# Substitutions in a nanobody against NHP2-like protein 1

Target, NHP2-like protein 1: MTEADVNPKAYPLADAQLTKTLLDLVQQSCNYKQLRKGANEATKTLNRGISEFIVMAADAEPLEIILHLPLLCEDKNVPYVFVRSKQALGRACGVSRPVIACSVTIKEGSQLKPQIQSVQQSIERLLV

Starting nanobody, numbered sequentially along the chain: EVQLVESGGGLVQPGGSLRLSCAASGFRFLYAAMSWVRQAPGKGLEWVADIRVGPVETYYVDSVKGRFTISRDNAKKSLYLQMNSLRAEDTAVYYCARSSLGFGDDRIILHRGQGTLVTVSS

Predicted structure:
């Protein structure tokens, strides 16, 4: 049983309600083939300019292995957010292992666009 | 269309203070690293101060440390530079910039405003 202690570098951190919304959207993005799983895959989507937003896990050990992602997101003007649990993110991604980062990708004509835009706005409200 | 509009420049005596402002639009300001860069007469661009999004970190060129403070107001999509204890060598056109603060020393100006002139003279 783990109650993740929040590393201050895992910023911004989604609250419980936004976390549920994020994980549901990640799962739907996987179903629509708009999801890349893993820190290396997330990095590739950012470099290629095809990422809508990035979700990371605050309990990645060590957290430093994904801390290049916030910097890259800032360079690319891509929203990013942390959730507490790599196990929960893994389940949302449809795999039986933990996932410490994933990327919801751009897809023209996607039926998920309204939900993606809503989540992007919610992430913006976390930044004070 | 990206717009960065600087204001607050002017003539000031040595030891004085100015506050520069920059209004930003046309990009996701909340996720953008922002910088002030300056160009003294006859010289190239110099990076003065940088501010990243989160966690919020700031960087200053050594010549302005302790005198200048960069800040941002995410709600107003505005960037600021508080300049105190101004010196003649601070005379320059100051530009608000959206910049890359990625890996290494490869800072790149992605977007830049028209600039605001600061003159520090007796």
């Amino acid at each position: 049983m783990t109650e993740a202690d929040v590393n201050p570098k895992a910023y911004p951190l989604a609250d419980a309600q936004l976390t549920k919304t994020l994980l549901d959207l990640v799962q739907q993005s996987c179903n629509y083939k708009q999801l890349r799983k893993g820190a290396n895959e997330a990095t590739k989507t950012l470099n290629r300019g095809i990422s809508e937003f990035i979700v990371m896990a605050a309990d990645a050990e060590p957290l430093e292995i994904i801390l290049h992602l916030p910097l890259l997101c800032e360079d690319k003007n891509v929203p990013y957010v942390f959730v507490r649990s790599k196990q929960a993110l893994g389940r949302a991604c449809g795999v039986s292992r933990p996932v410490i980062a994933c990327s919801v990708t751009i897809k023209e004509g996607s039926q998920l666009k309204p939900q993606i835009q809503s989540v992007q706005q919610s992430i913006e409200r976390l930044l004070v | 269309e990206v717009q960065l509009v600087e204001s607050g420049g002017g003539l000031v005596q040595p030891g004085g203070s100015l506050r520069l402002s920059c209004a930003a639009s046309g990009f996701r300001f909340l996720y953008a690293a922002m910088s002030w860069v300056r160009q003294a007469p006859g010289k190239g661009l110099e990076w003065v101060a940088d501010i990243r999004v989160g966690p919020v970190e700031t960087y200053y060129v050594d010549s302005v440390k302790g005198r200048f403070t960069i800040s941002r107001d995410n709600a107003k999509k505005s960037l600021y530079l508080q300049m105190n204890s101004l010196r003649a060598e601070d005379t320059a056109v100051y530009y608000c910039a959206r910049s890359s603060l990625g890996f290494g020393d490869d800072r790149i100006i992605l977007h830049r405003g028209q600039g605001t002139l600061v003159t520090v003279s007796s």

All structures and binding effects were predicted from computer-generated interfaces, not measured.

## Trial 1

Alanine went in place of Leu30, a CDR1 residue that lay against the target's Glu124 and Leu127. The substitution was predicted to be advantageous, and the variant became the current lead. Ala30 reached both of the same residues, although the binder's Phe103 lost contact with target Leu72. Leucine's extra bulk was apparently unnecessary here.

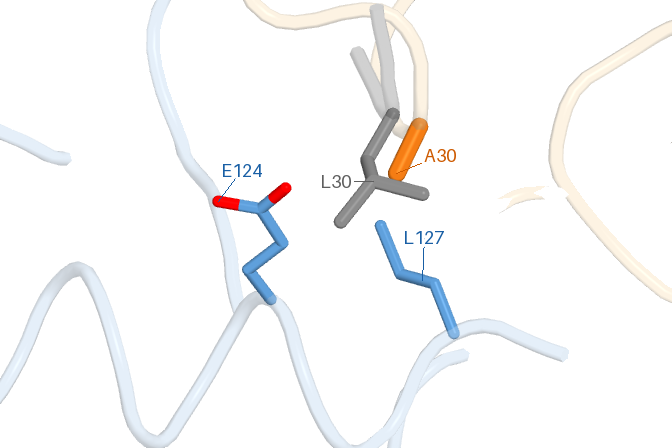
Alanine (orange) in place of Leu30 (gray), with target Glu124 and Leu127 in blue. In every panel, a dashed line is a polar contact in that particular model; the description keeps to bonds found in a majority of the models.

## Trial 2

Tryptophan was tried in place of Ala30, which touched target Glu124 and Leu127. This gave a poorer predicted binder, so alanine stayed. Trp30 kept both contacts, but its neighbour Tyr31 lost its packing against target Glu124 and its hydrogen bond to that residue's backbone. The large ring may have crowded the loop.

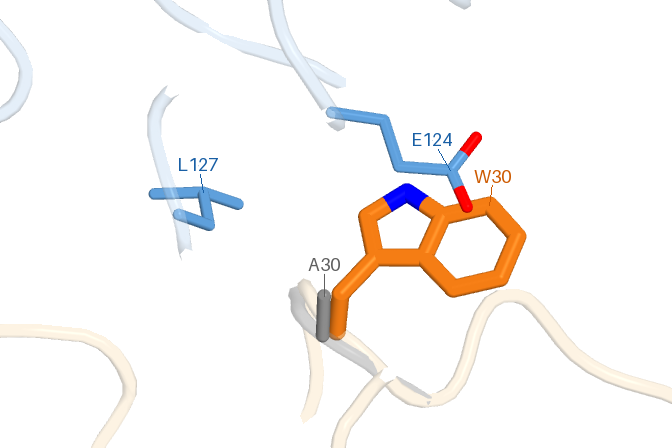
Tryptophan in place of Ala30, beside target Glu124 and Leu127.

## Trial 3

In CDR3, threonine went in place of Ser100, which hydrogen-bonded to target Asp75. The model rated the variant far less likely to bind, and it was dropped. It could not be placed reliably on the target, leaving its contacts unknown. Threonine retains a hydroxyl, so its added methyl group may have been too much for a tight polar site.

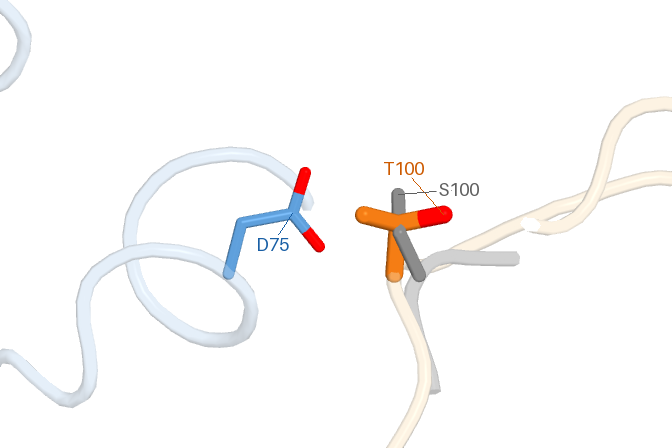
Threonine in place of Ser100, overlaid on the earlier complex near target Asp75.

## Trial 4

Phenylalanine was put in place of Tyr31 in CDR1. The tyrosine rested against target Pro79, Tyr80, Ile123, Glu124 and Leu127, and hydrogen-bonded to the Glu124 backbone. A better predicted binder resulted and became the current lead. Phe31 kept the packing without the hydrogen bond, suggesting that this largely nonpolar patch suited a plain ring better than one carrying a hydroxyl, which is costly to bury.

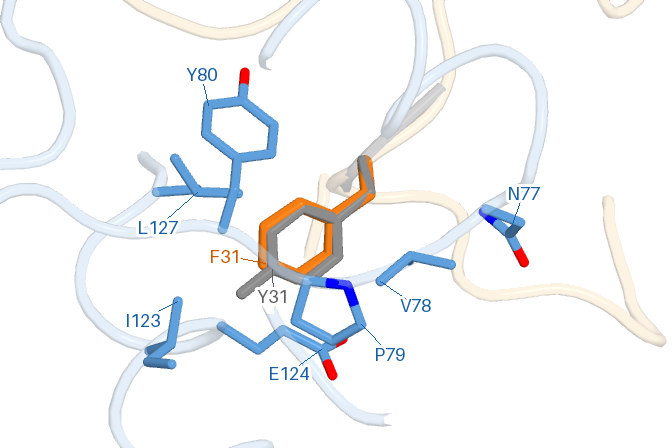
Phenylalanine in place of Tyr31, among target residues including Pro79, Tyr80, Ile123, Glu124 and Leu127.

## Trial 5

Glycine went in place of Pro55, a CDR2 residue in contact with target Tyr11. The change was predicted to be tolerated but brought no gain, and proline was retained. Gly55 made no consistent contact with the target, so the proline's packing probably contributed little.

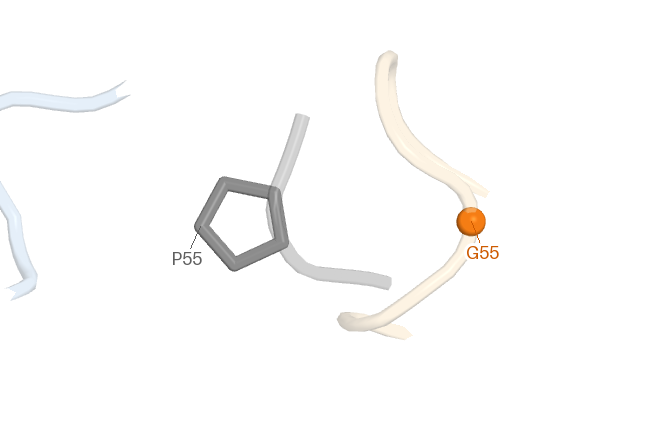
Glycine in place of Pro55, with the earlier binder overlaid on the new complex.

## Trial 6

Also in CDR2, arginine went in place of Gly54, which only grazed target Tyr11. By the model, this variant was more likely to bind, and it took over as the current lead. Arg54 lay against target Pro8 and Tyr11 and hydrogen-bonded to the Pro8 backbone. Its long side chain probably helped by spanning a gap to the target's N-terminal loop.

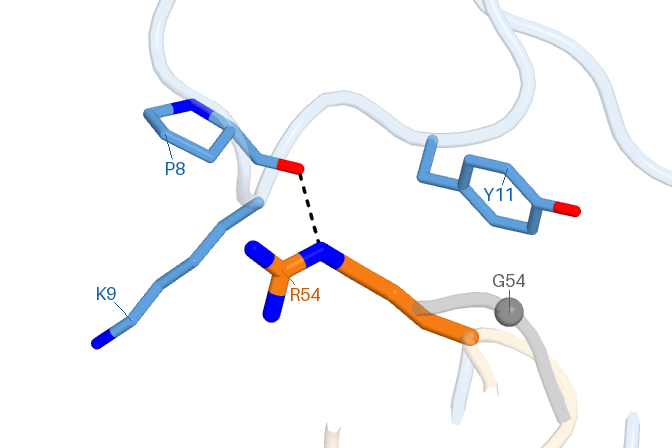
Arginine in place of Gly54, with target Pro8, Lys9 and Tyr11.

## Trial 7

Isoleucine was tested in place of Arg28 in CDR1, which touched target Asn77 and Pro79 and hydrogen-bonded to Asn77 through its own backbone. Predicted binding was about the same, and arginine stayed. Ile28 preserved those interactions and also reached target Glu124, which the binder's Ala30 and Phe31 no longer touched. A backbone hydrogen bond needs no particular side chain, which may explain the tolerance.

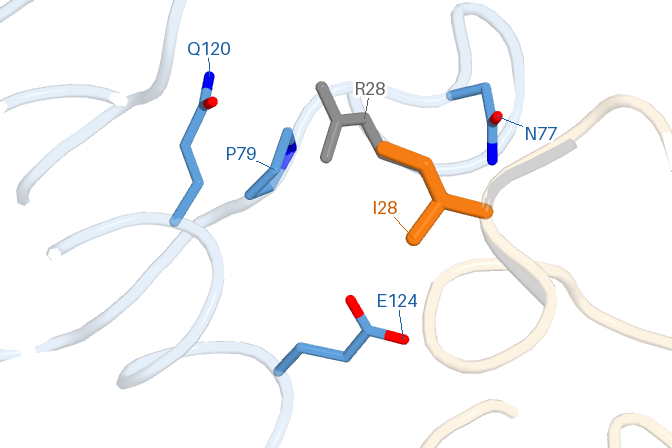
Isoleucine in place of Arg28, with target Asn77, Pro79, Gln120 and Glu124.

## Trial 8

Isoleucine went in place of Phe27, a CDR1 residue in marginal contact with target Asn77. The variant was about as likely to bind, by the model, and was not carried forward. Ile27 likewise only brushed Asn77, suggesting that another sizeable hydrophobic side chain could stand in for the ring.

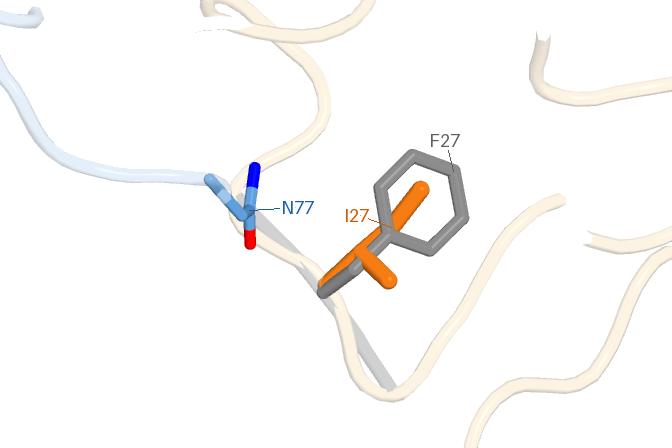
Isoleucine in place of Phe27, near target Asn77.

## Trial 9

Glycine was put in place of Val56, a CDR2 residue with no lasting target contact. This was predicted to be advantageous, and the variant became the current lead.

Gly56 did not engage the target either. Elsewhere, binder Ala30 lost contact with target Glu124, binder Arg54 stopped packing against target Pro8, and framework Asn74 lost a hydrogen bond to the backbone of target Leu127. The contacts did not explain the gain, though glycine may have let CDR2 adopt a more comfortable shape.

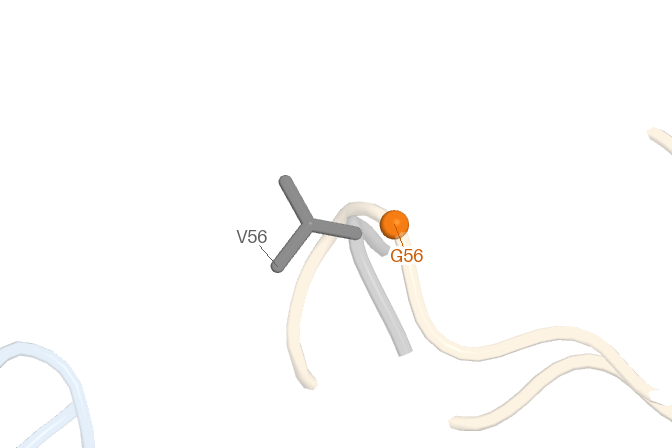
Glycine in place of the binder's Val56.

## Trial 10

Glutamate went in place of Arg54, which in the current lead rested against target Lys9 and Tyr11. The result was a far poorer predicted binder, and arginine was kept. No dependable bound arrangement emerged. Glutamate might have been expected to pair with Lys9, but the loss of arginine's reach, hydrogen-bond donors or positive charge apparently mattered more.

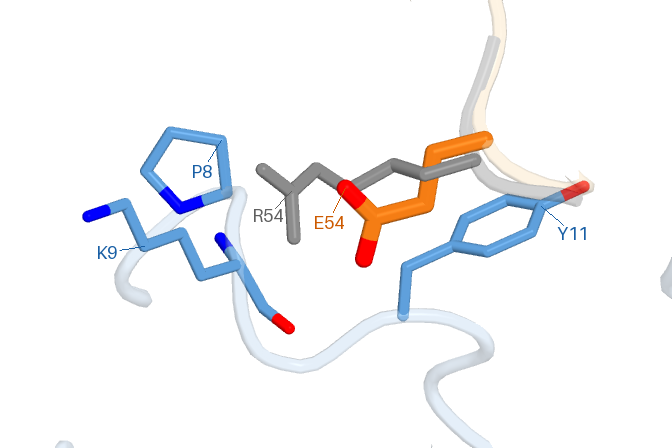
Glutamate in place of Arg54, overlaid on the earlier complex beside target Pro8, Lys9 and Tyr11.

## Trial 11

Threonine was tried in place of Phe27, which lightly brushed target Asn77. The substitution was predicted to be damaging and was discarded. Thr27 did form a hydrogen bond to Asn77, so the target contacts did not account for the decline. Since isoleucine had been tolerated, hydrophobic bulk here may have supported the shape of CDR1.

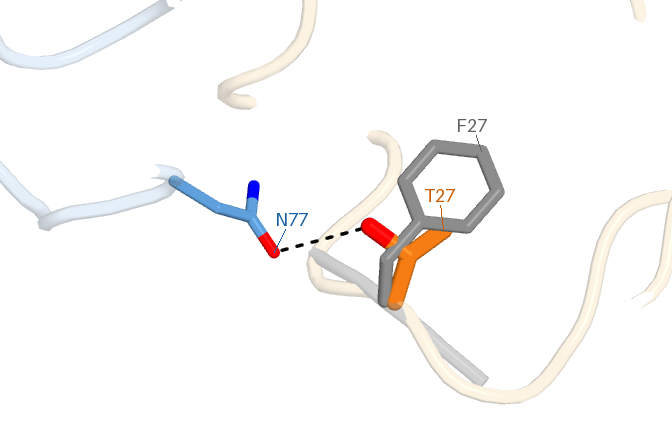
Threonine in place of Phe27, near target Asn77.

## Trial 12

Proline went in place of Asp106, a CDR3 residue that made no regular contact with the target. By the model, binding became far less likely, and the current lead stood. Pro106 also lacked a stable target contact, while framework Asn74 lost both its packing against target Val128 and its hydrogen bond to that residue's backbone. Proline restricts the backbone and lacks an amide hydrogen, so it may have distorted CDR3 and shifted how the nanobody sat.

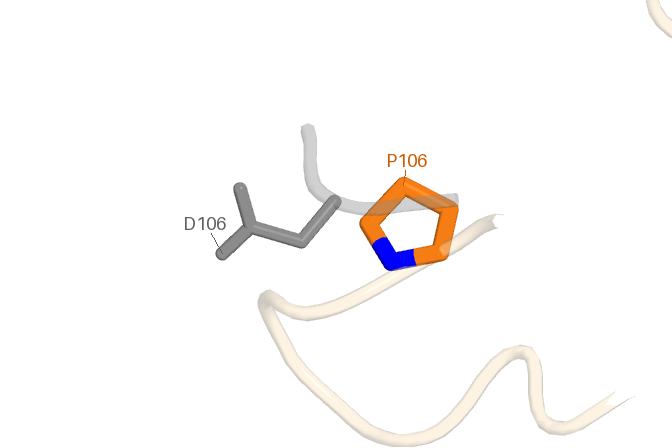
Proline in place of the binder's Asp106.

## Trial 13

Tyrosine was put in place of Phe27, whose contact with target Asn77 was slight. The model predicted that this was tolerated, with no clear benefit, and phenylalanine remained. Tyr27 sat more fully against Asn77, and the binder's Phe103 gained contact with target His68. Taken with the isoleucine and threonine variants, this suggested that bulk at position 27 mattered more than contact with Asn77.

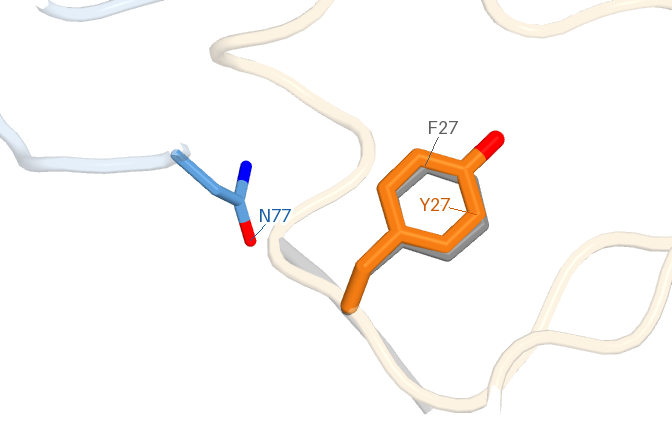
Tyrosine in place of Phe27, near target Asn77.

## Trial 14

Valine went in place of Ala30, which by then touched only Leu127 on the target. The variant was neither a better nor a poorer predicted binder, so alanine was retained.

Val30 reached both Glu124 and Leu127, and binder Arg28 formed a salt bridge with target Glu124. Binder Val53 lost contact with Leu127, while the hydrogen bond from framework Asn74 moved from the backbone of target Val128 to that of Leu127. These shifts may have cancelled out, with valine still small enough for a site where leucine and tryptophan fared worse than alanine.

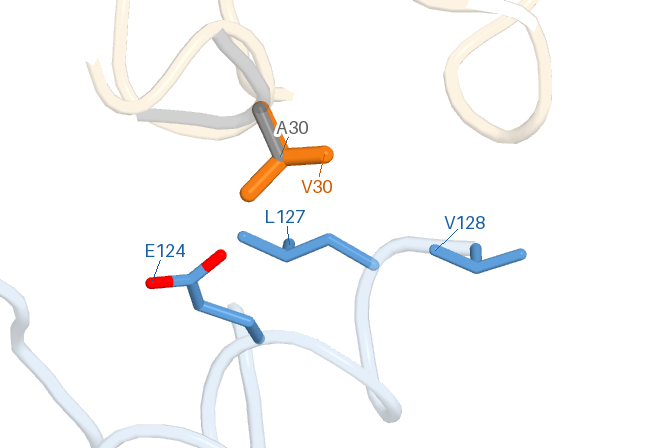
Valine in place of Ala30, with target Glu124, Leu127 and Val128.

## Trial 15

Isoleucine was tested in place of Arg54, which lay along target Lys9 and Tyr11. The change was predicted to be damaging and was not adopted. Ile54 kept the Tyr11 contact but missed Lys9, while binder Phe103 picked up target His68. As with glycine and glutamate, the shorter residue probably could not supply arginine's reach or its charged, hydrogen-donating tip.

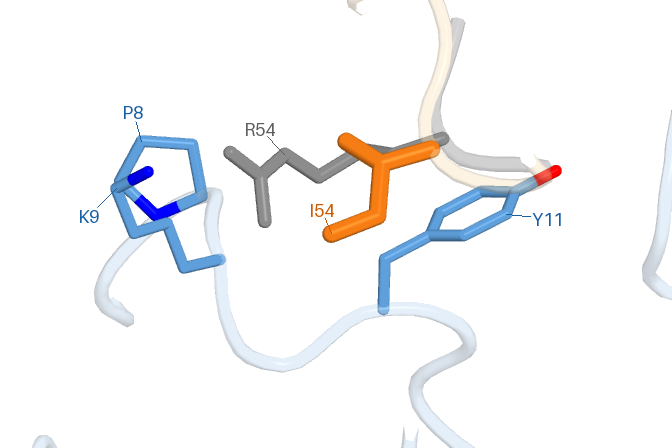
Isoleucine in place of Arg54, with target Pro8, Lys9 and Tyr11.

## The final design

The best of the series was the variant from trial 9, carrying alanine in place of Leu30, phenylalanine in place of Tyr31, arginine in place of Gly54 and glycine in place of Val56. It was a far better predicted binder than the starting nanobody, and its interface was modelled with confidence.

Final sequence: EVQLVESGGGLVQPGGSLRLSCAASGFRFAFAAMSWVRQAPGKGLEWVADIRVRPGETYYVDSVKGRFTISRDNAKKSLYLQMNSLRAEDTAVYYCARSSLGFGDDRIILHRGQGTLVTVSS

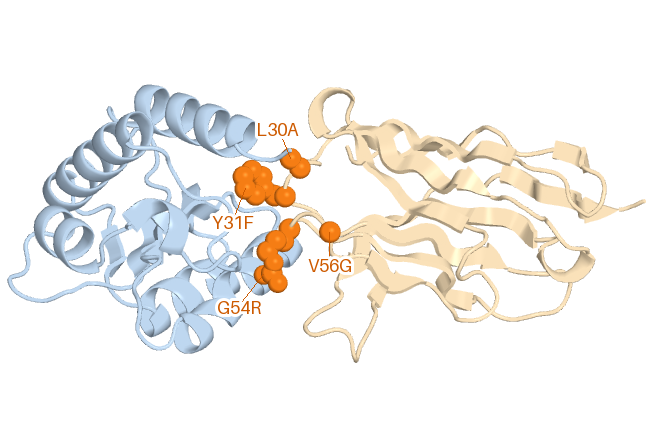
The final complex, with the target in pale blue, the binder in pale orange and the side chains that differ from the start as orange spheres.

## What this target wants from a binder

In CDR1, the predictions favored phenylalanine at position 31, against the target patch formed by Pro79, Tyr80, Ile123, Glu124 and Leu127. Beside it, they preferred a small residue at 30, either alanine or valine. Position 27 accepted phenylalanine, tyrosine or isoleucine, and position 28 accepted arginine or isoleucine.

In CDR2, they favored arginine at 54, reaching target Lys9 and Tyr11, and glycine over valine at 56, despite its lack of direct contact. In CDR3, they strongly preferred serine to threonine at 100, where it hydrogen-bonded to target Asp75. The binder's Val53, Asn74, Arg98 and Phe103 also contacted the target in the final model, but were never varied.

The predictions disfavored large side chains at 30, small polar threonine at 27, shorter residues at 54 (especially glutamate) and proline at 106. Added contacts alone were a poor guide: one variant gained a hydrogen bond and became a poorer predicted binder, while another gave one up and improved.